Refining a minibinder against a Derxia c-type cytochrome

Our target is a c-type cytochrome from Derxia, or possibly one domain of it. Its site spans helices and loops, with a hydrophobic patch of phenylalanine, valine and methionine bordered by charged side chains, many of them acidic.

Here is the target sequence: MLVQPALAQGARKTPVAPPPAPSAPRGDAVAGRELAESERCIECHGADGQGSTHDDAIEGKFPRLAGQQPDYLLKQLRDLRSGARKNDFMQVMARSIDDATAAHIVAFFAGLPPMRGDGRADANGATLYARGDATRGIPACAACHGADALGQRLADGIAPRLAGQSWRYLERQLLDWRDGFRRNSPGDAMSAAARGLSDAEILSLSHHLSGLAAGASPASSAAR

We begin with this helical minibinder of 86 residues: KISIRDLIARLLDYFLKKLGLDDKFTVEDLLNNPDSWEEVDEYLDSLGSDEIKDQLKIIGKFKEFFVNDPSDPNNPKYQKLIDKMI

Predicted starting complex, target first:
Amino acid sequence: MLVQPALAQGARKTPVAPPPAPSAPRGDAVAGRELAESERCIECHGADGQGSTHDDAIEGKFPRLAGQQPDYLLKQLRDLRSGARKNDFMQVMARSIDDATAAHIVAFFAGLPPMRGDGRADANGATLYARGDATRGIPACAACHGADALGQRLADGIAPRLAGQSWRYLERQLLDWRDGFRRNSPGDAMSAAARGLSDAEILSLSHHLSGLAAGASPASSAAR
Amino acid sequence: KISIRDLIARLLDYFLKKLGLDDKFTVEDLLNNPDSWEEVDEYLDSLGSDEIKDQLKIIGKFKEFFVNDPSDPNNPKYQKLIDKMI
């Protein structure tokens, strides 16, 4: 009658094992800045986390990390380390740093002034983001990522901030979700969300999202 | 602004250091002498198999990048390779 002994076994015994090392320290953004420099994270992601401006051929291909949710960034590093998320360079980078270093680096990027959008507008992307298209099984992206695409904690994970992310990065990720090259979302939620999207719709969503959060609104920038 | 070729060369230098290869190989030699990639392959084959499998994969991507068509960074095959690497 022992159908799942391994799972049952694990659940009942947690005595020893290495107590978590006193834990990987909670991330310290000051240490994280130094580590992001020495581990070369800023060469691609930018010292301000706003992405790197290199050759036009690759401009916008490295994601912005500034102001992203820290638990999302940590999950991505874990998924890259394990191979649950595929990327040739980032798998090597993620495997080269330990959990404490990762926590510091993540705290640094997450604490930066958030990624700022490029001001693009795309009405088709905005409509599709807000409402989806039930006739094709495309869910409203806003239901998970929020109406302003700032991301939010979900019951089973974290929907990351998308507002102000590079449209080239967003397009590549949506293509990869749709086409099965990226599969590391809880419950396959992002694969399901991307499945019915056309290339044109992916681009429209990417332009809409990259345009958000281009700057402080007049009300928020005005001193009171 | 630096070129994509220069950026990839900086990343190769970084990975040589992370993989402990920087005292044996230089980016300058690898970029200027394609036959030196055989020496990299031979060295990596001399190491333990578990350490090597992922290292060989990433090194092979650098080799493909620098050996294939470095003269036109906008070539679609080149862009496809870059998209898989970064």

Every structure and binding effect we discuss is inferred by computation, and none has been measured.

At the outset, binder L11 and F15 in the first helix, I58 and F62 in the fourth, and the terminal I86 gather around target F89. The binder's N-terminus lies along target H54 to D56. We compare each design with the parent sequence, meaning the best one so far.

Design 1. With S3A+D13G+D83R+I86K, predicted binding is weaker. The variant cannot be placed reliably on the target, so we have only the old contacts to go on. Binder D83 pairs with target K61 and R172, and binder I86 rests against target F62 and F89. Positive charges plausibly suit neither spot.

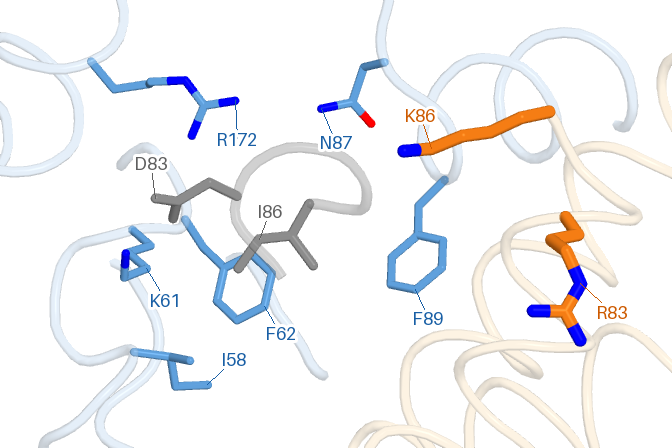
I86K and D83R, overlaid on the parent pose near target K61, F62, F89 and R172, with old side chains gray, new ones orange and target residues blue. Here and below, any dashes link polar atoms that lie close in one sampled model; the text goes by what most predictions agree on, which may be fewer bonds.

Design 2. K1D+L7M also weakens predicted binding. Binder K1 touches target T53 and H54 and forms a salt bridge with target D56, whereas aspartate holds no lasting contact, perhaps because like charges repel. Binder M7 meets target H54 and F62 just as leucine does, making K1D the likelier cause.

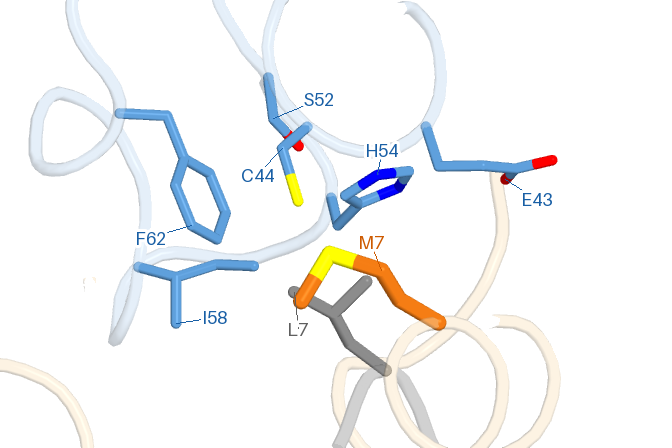
L7M beside target E43, H54 and F62.

Design 3. For L7N+D54I+K61N+N74W, predicted binding is far weaker, and no dependable pose emerges. In the parent sequence, binder L7 lies against target H54 and F62, and binder K61 against target D88; the other two positions make no stable contact. Polar asparagine may be a poor substitute for leucine beside those rings.

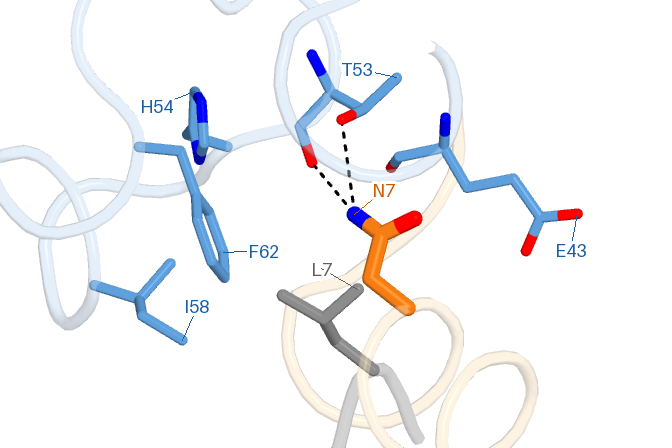
L7N with target H54, I58 and F62.

Design 4. L11Y+F62V+K84Y+I86V leaves predicted binding about the same. Binder Y11 reaches beyond target F89 to R40, E43, C44 and M93, and binder Y84 settles against target D88 and F89. However, both new valines lose touch with target F89. Gains and losses may cancel, and we keep the starting sequence.

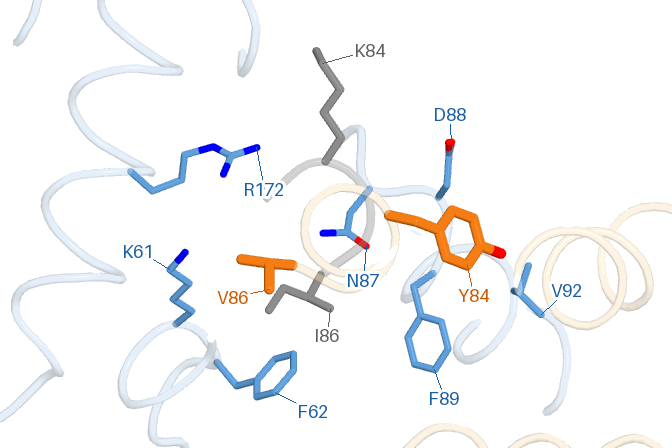
I86V and K84Y near target F62, N87, D88 and F89.

Design 5. Y14F+V27A+D35E+I58M makes predicted binding stronger. Without its hydroxyl, binder residue 14 gives up hydrogen bonds to target E39, yet its ring stays against target E39 and R40. Binder residue 58, now a flexible methionine, trades target D88 and F89 for Q91 while keeping V92. Binder positions 27 and 35 hold no target contact, so repacking at 14 or 58 is a reasonable guess. All four mutations enter the parent sequence.

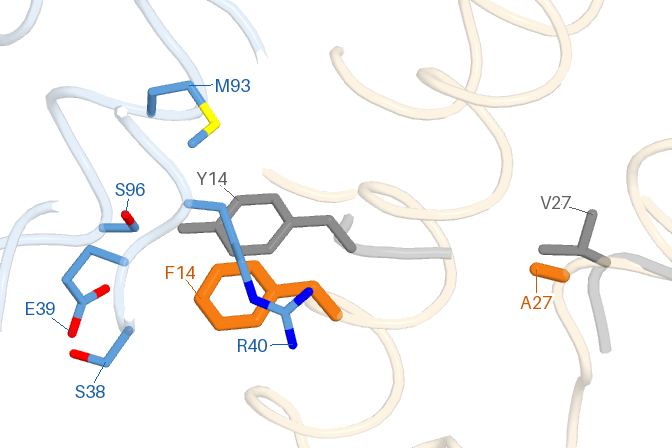
Y14F and V27A, with target E39, R40 and M93.

Design 6. Predicted binding is much weaker with I4M+F15I+I59Y+I86T. Binder F15 spans target V92, M93 and S96, while isoleucine reaches only target F89. Binder residue 59 leaves target V92, and binder T86 retains target F62 and N87 but loses I58, K61 and F89. Binder M4 adds target A57, apparently too little to offset the thinner hydrophobic cover.

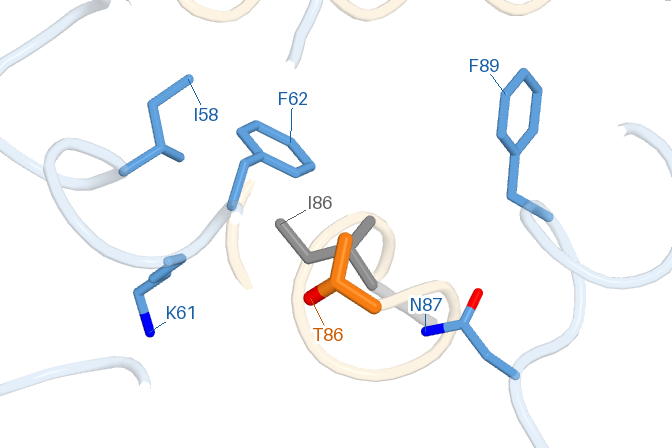
I86T among target I58, K61, F62, N87 and F89.

Design 7. K1L+I2T+R10F+I86M gives far weaker predicted binding. The salt bridges from binder K1 to target D56 and from binder R10 to target E43 disappear, although both replacements find surfaces to lean on. Binder T2 only grazes target D55, and binder M86 loses target I58 and K61. Nonpolar contact may be a poor trade for charge pairing on this acidic rim.

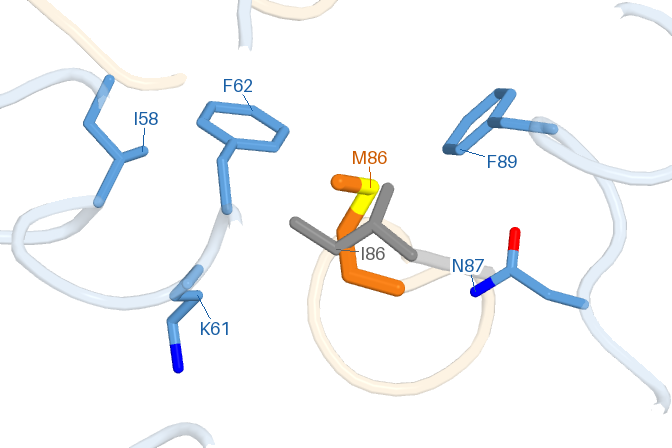
I86M beside target F62, N87 and F89.

Design 8. Next comes I4R+I59M+P73K+I82W, and predicted binding is weaker. Binder R4 and K73 gain salt bridges to target D55 and D56, respectively, and binder W82 reaches target F62. Meanwhile, binder residue 59 leaves target V92, and binder I2 loses its backbone hydrogen bond to target D55. Exposed salt bridges compete with water and may not repay those losses.

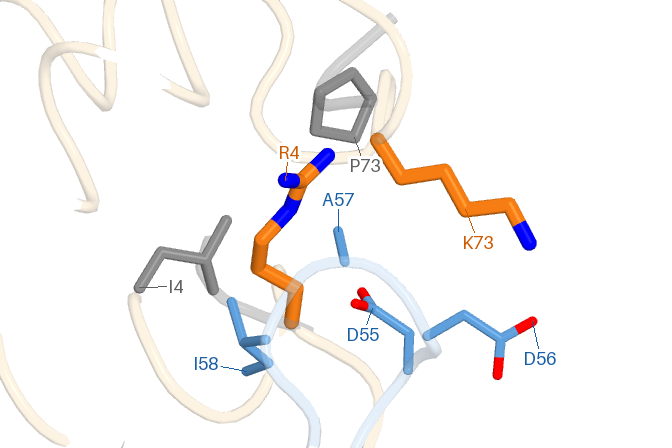
I4R and P73K along target D55, D56, A57 and I58.

Design 9. K1R+L7M+F14W+F15W weakens predicted binding. Binder W14 hydrogen-bonds to target E39 and extends to target M93 and S96, but W15 keeps none of the phenylalanine's contacts. The binder shifts, its M58 and I59 leave target V92, and its R1 lacks the salt bridge to target D56. Two adjacent tryptophans may be too bulky here.

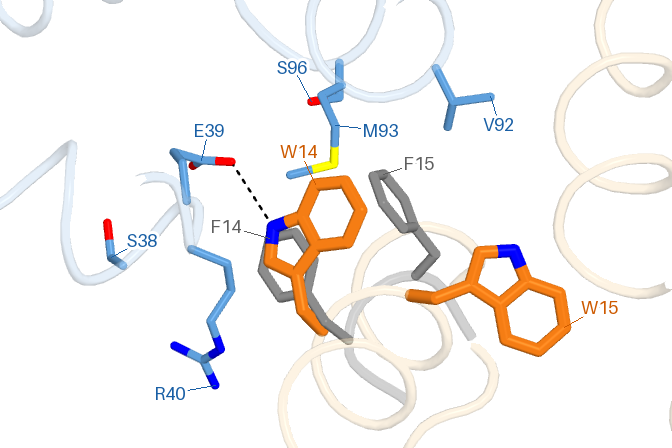
F14W and F15W with target E39, R40, V92, M93 and S96.

Design 10. With K1L+R10W+N74D+K84R, we again get weaker predicted binding. Binder L1 has no lasting partner, and binder W10 lies on target E43 and C44 without arginine's salt bridge. Binder positions 74 and 84 contribute little contact either way. The pose moves and binder I2 releases target H54 and D55. As in design 7, removing both positive charges is a plausible cause.

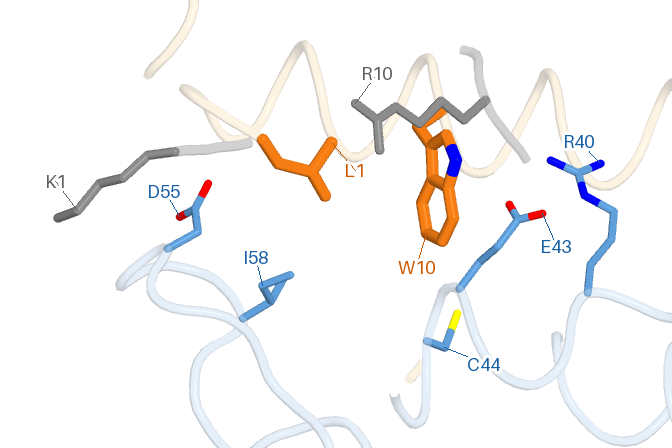
K1L and R10W near target E43, C44 and D55, with the parent binder overlaid on the new pose.

Design 11. F14S+Q55N makes predicted binding much weaker. Binder S14 hydrogen-bonds to target R40 but no longer covers target E39, and the binder's N-terminus loses contacts too. Binder residue 55 only brushes the target before and after, so we suspect the missing aromatic ring.

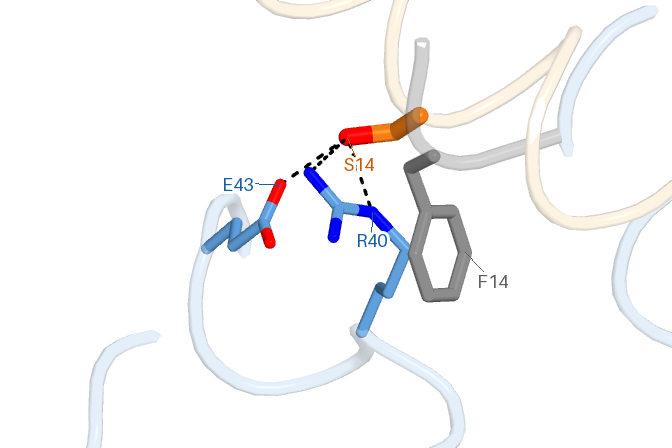
F14S near target R40 and E43, with the parent binder overlaid on the new pose.

Design 12. Predicted binding is stronger with Q55Y+S71K+I82L+I86F. Binder Y55 now rests on target V92. Binder F86 gives up target I58 and K61 but keeps target F62 and F89, along with its backbone hydrogen bond to target N87. Binder residue 82 loses its contacts, and 71 has none. Aromatic rings may fit this hydrophobic patch better, though no single mutation can take the credit. We carry all four forward.

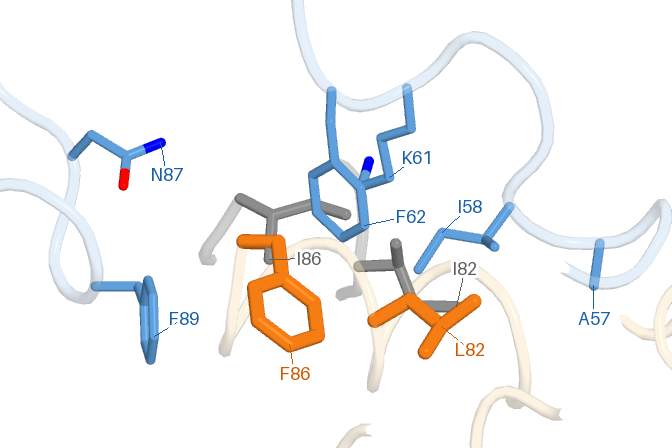
I86F and I82L with target I58, K61, F62 and F89.

Design 13. L56A+K57L strengthens predicted binding. Binder residue 57 exchanges a salt bridge with target D88 for simple packing against it, while binder residue 56 stays out of contact. Binder L82 also picks up target I58. These contacts do not clearly explain the gain. Both mutations join the parent sequence.

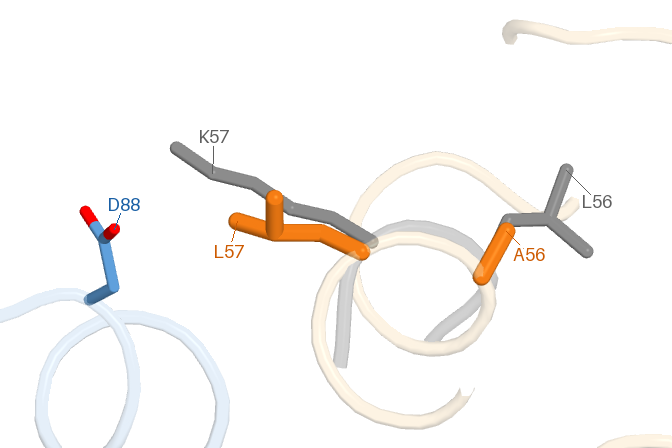
K57L and L56A, with target D88.

Design 14. After L11F+K61Y, predicted binding is essentially unchanged. Binder F11 adds target R40, E43, C44 and M93 to its contact with F89, while binder Y61 replaces a salt bridge to target D88 with a hydrogen bond. As in design 4, a wider footprint at binder position 11 comes with no net benefit, and the parent sequence stays.

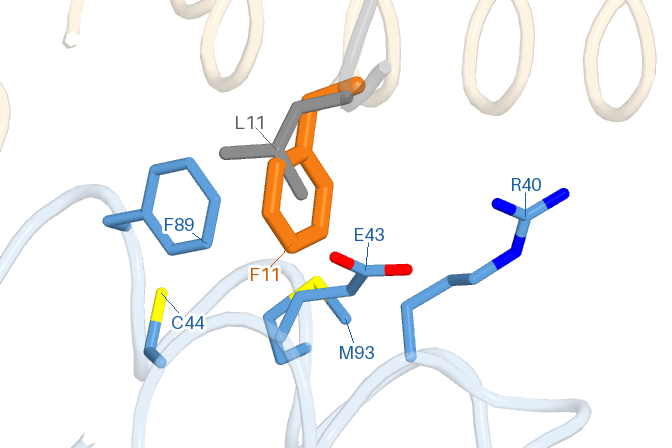
L11F among target R40, E43, C44, F89 and M93.

Design 15. L11I+F14Y+F62I+L82F yields weaker predicted binding. Binder I11 keeps target F89, binder Y14 regains a hydrogen bond to target E39, and binder F82 adds target F62. Binder residue 62 loses a marginal contact with target F89, and binder L57 leaves target D88. The contacts offer no clear explanation, although the result agrees with design 5 in pointing toward phenylalanine at 14.

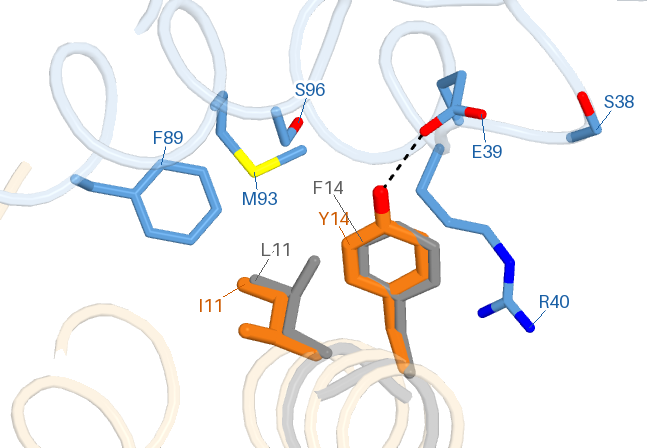
F14Y and L11I beside target E39, R40, F89 and M93.

The best overall is design 13, with far stronger predicted binding than the start and a confidently modelled interface. It carries Y14F+V27A+D35E+Q55Y+L56A+K57L+I58M+S71K+I82L+I86F.

Here is its sequence: KISIRDLIARLLDFFLKKLGLDDKFTAEDLLNNPESWEEVDEYLDSLGSDEIKDYALMIGKFKEFFVNDPKDPNNPKYQKLLDKMF

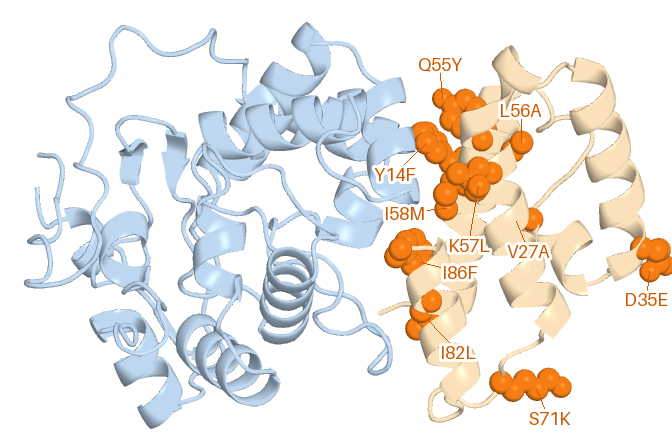
The final complex, with the target pale blue, the binder pale orange and side chains that differ from the start as orange spheres.

So what does this target want? Because the mutations come in groups, each preference is an inference. The predictions favor hydrophobic cover over target F62, F89, V92 and M93, supplied by binder L7, L11, F15, Y55, M58 and F86. They also favor phenylalanine at binder 14, lying across target E39 and R40. Around that core, they favor keeping binder K1 near the target's acidic loop, and pairing binder R10 with target E43 and binder D83 with target K61.

The predictions lean against small polar side chains at binder 7, 14 and 86, positive charges at 83 and 86, paired tryptophans at 14 and 15, and hydrophobic replacements at 1 and 10. Extra contacts alone do not ensure stronger predicted binding, so we weigh each new one against what the rest of the interface gives up.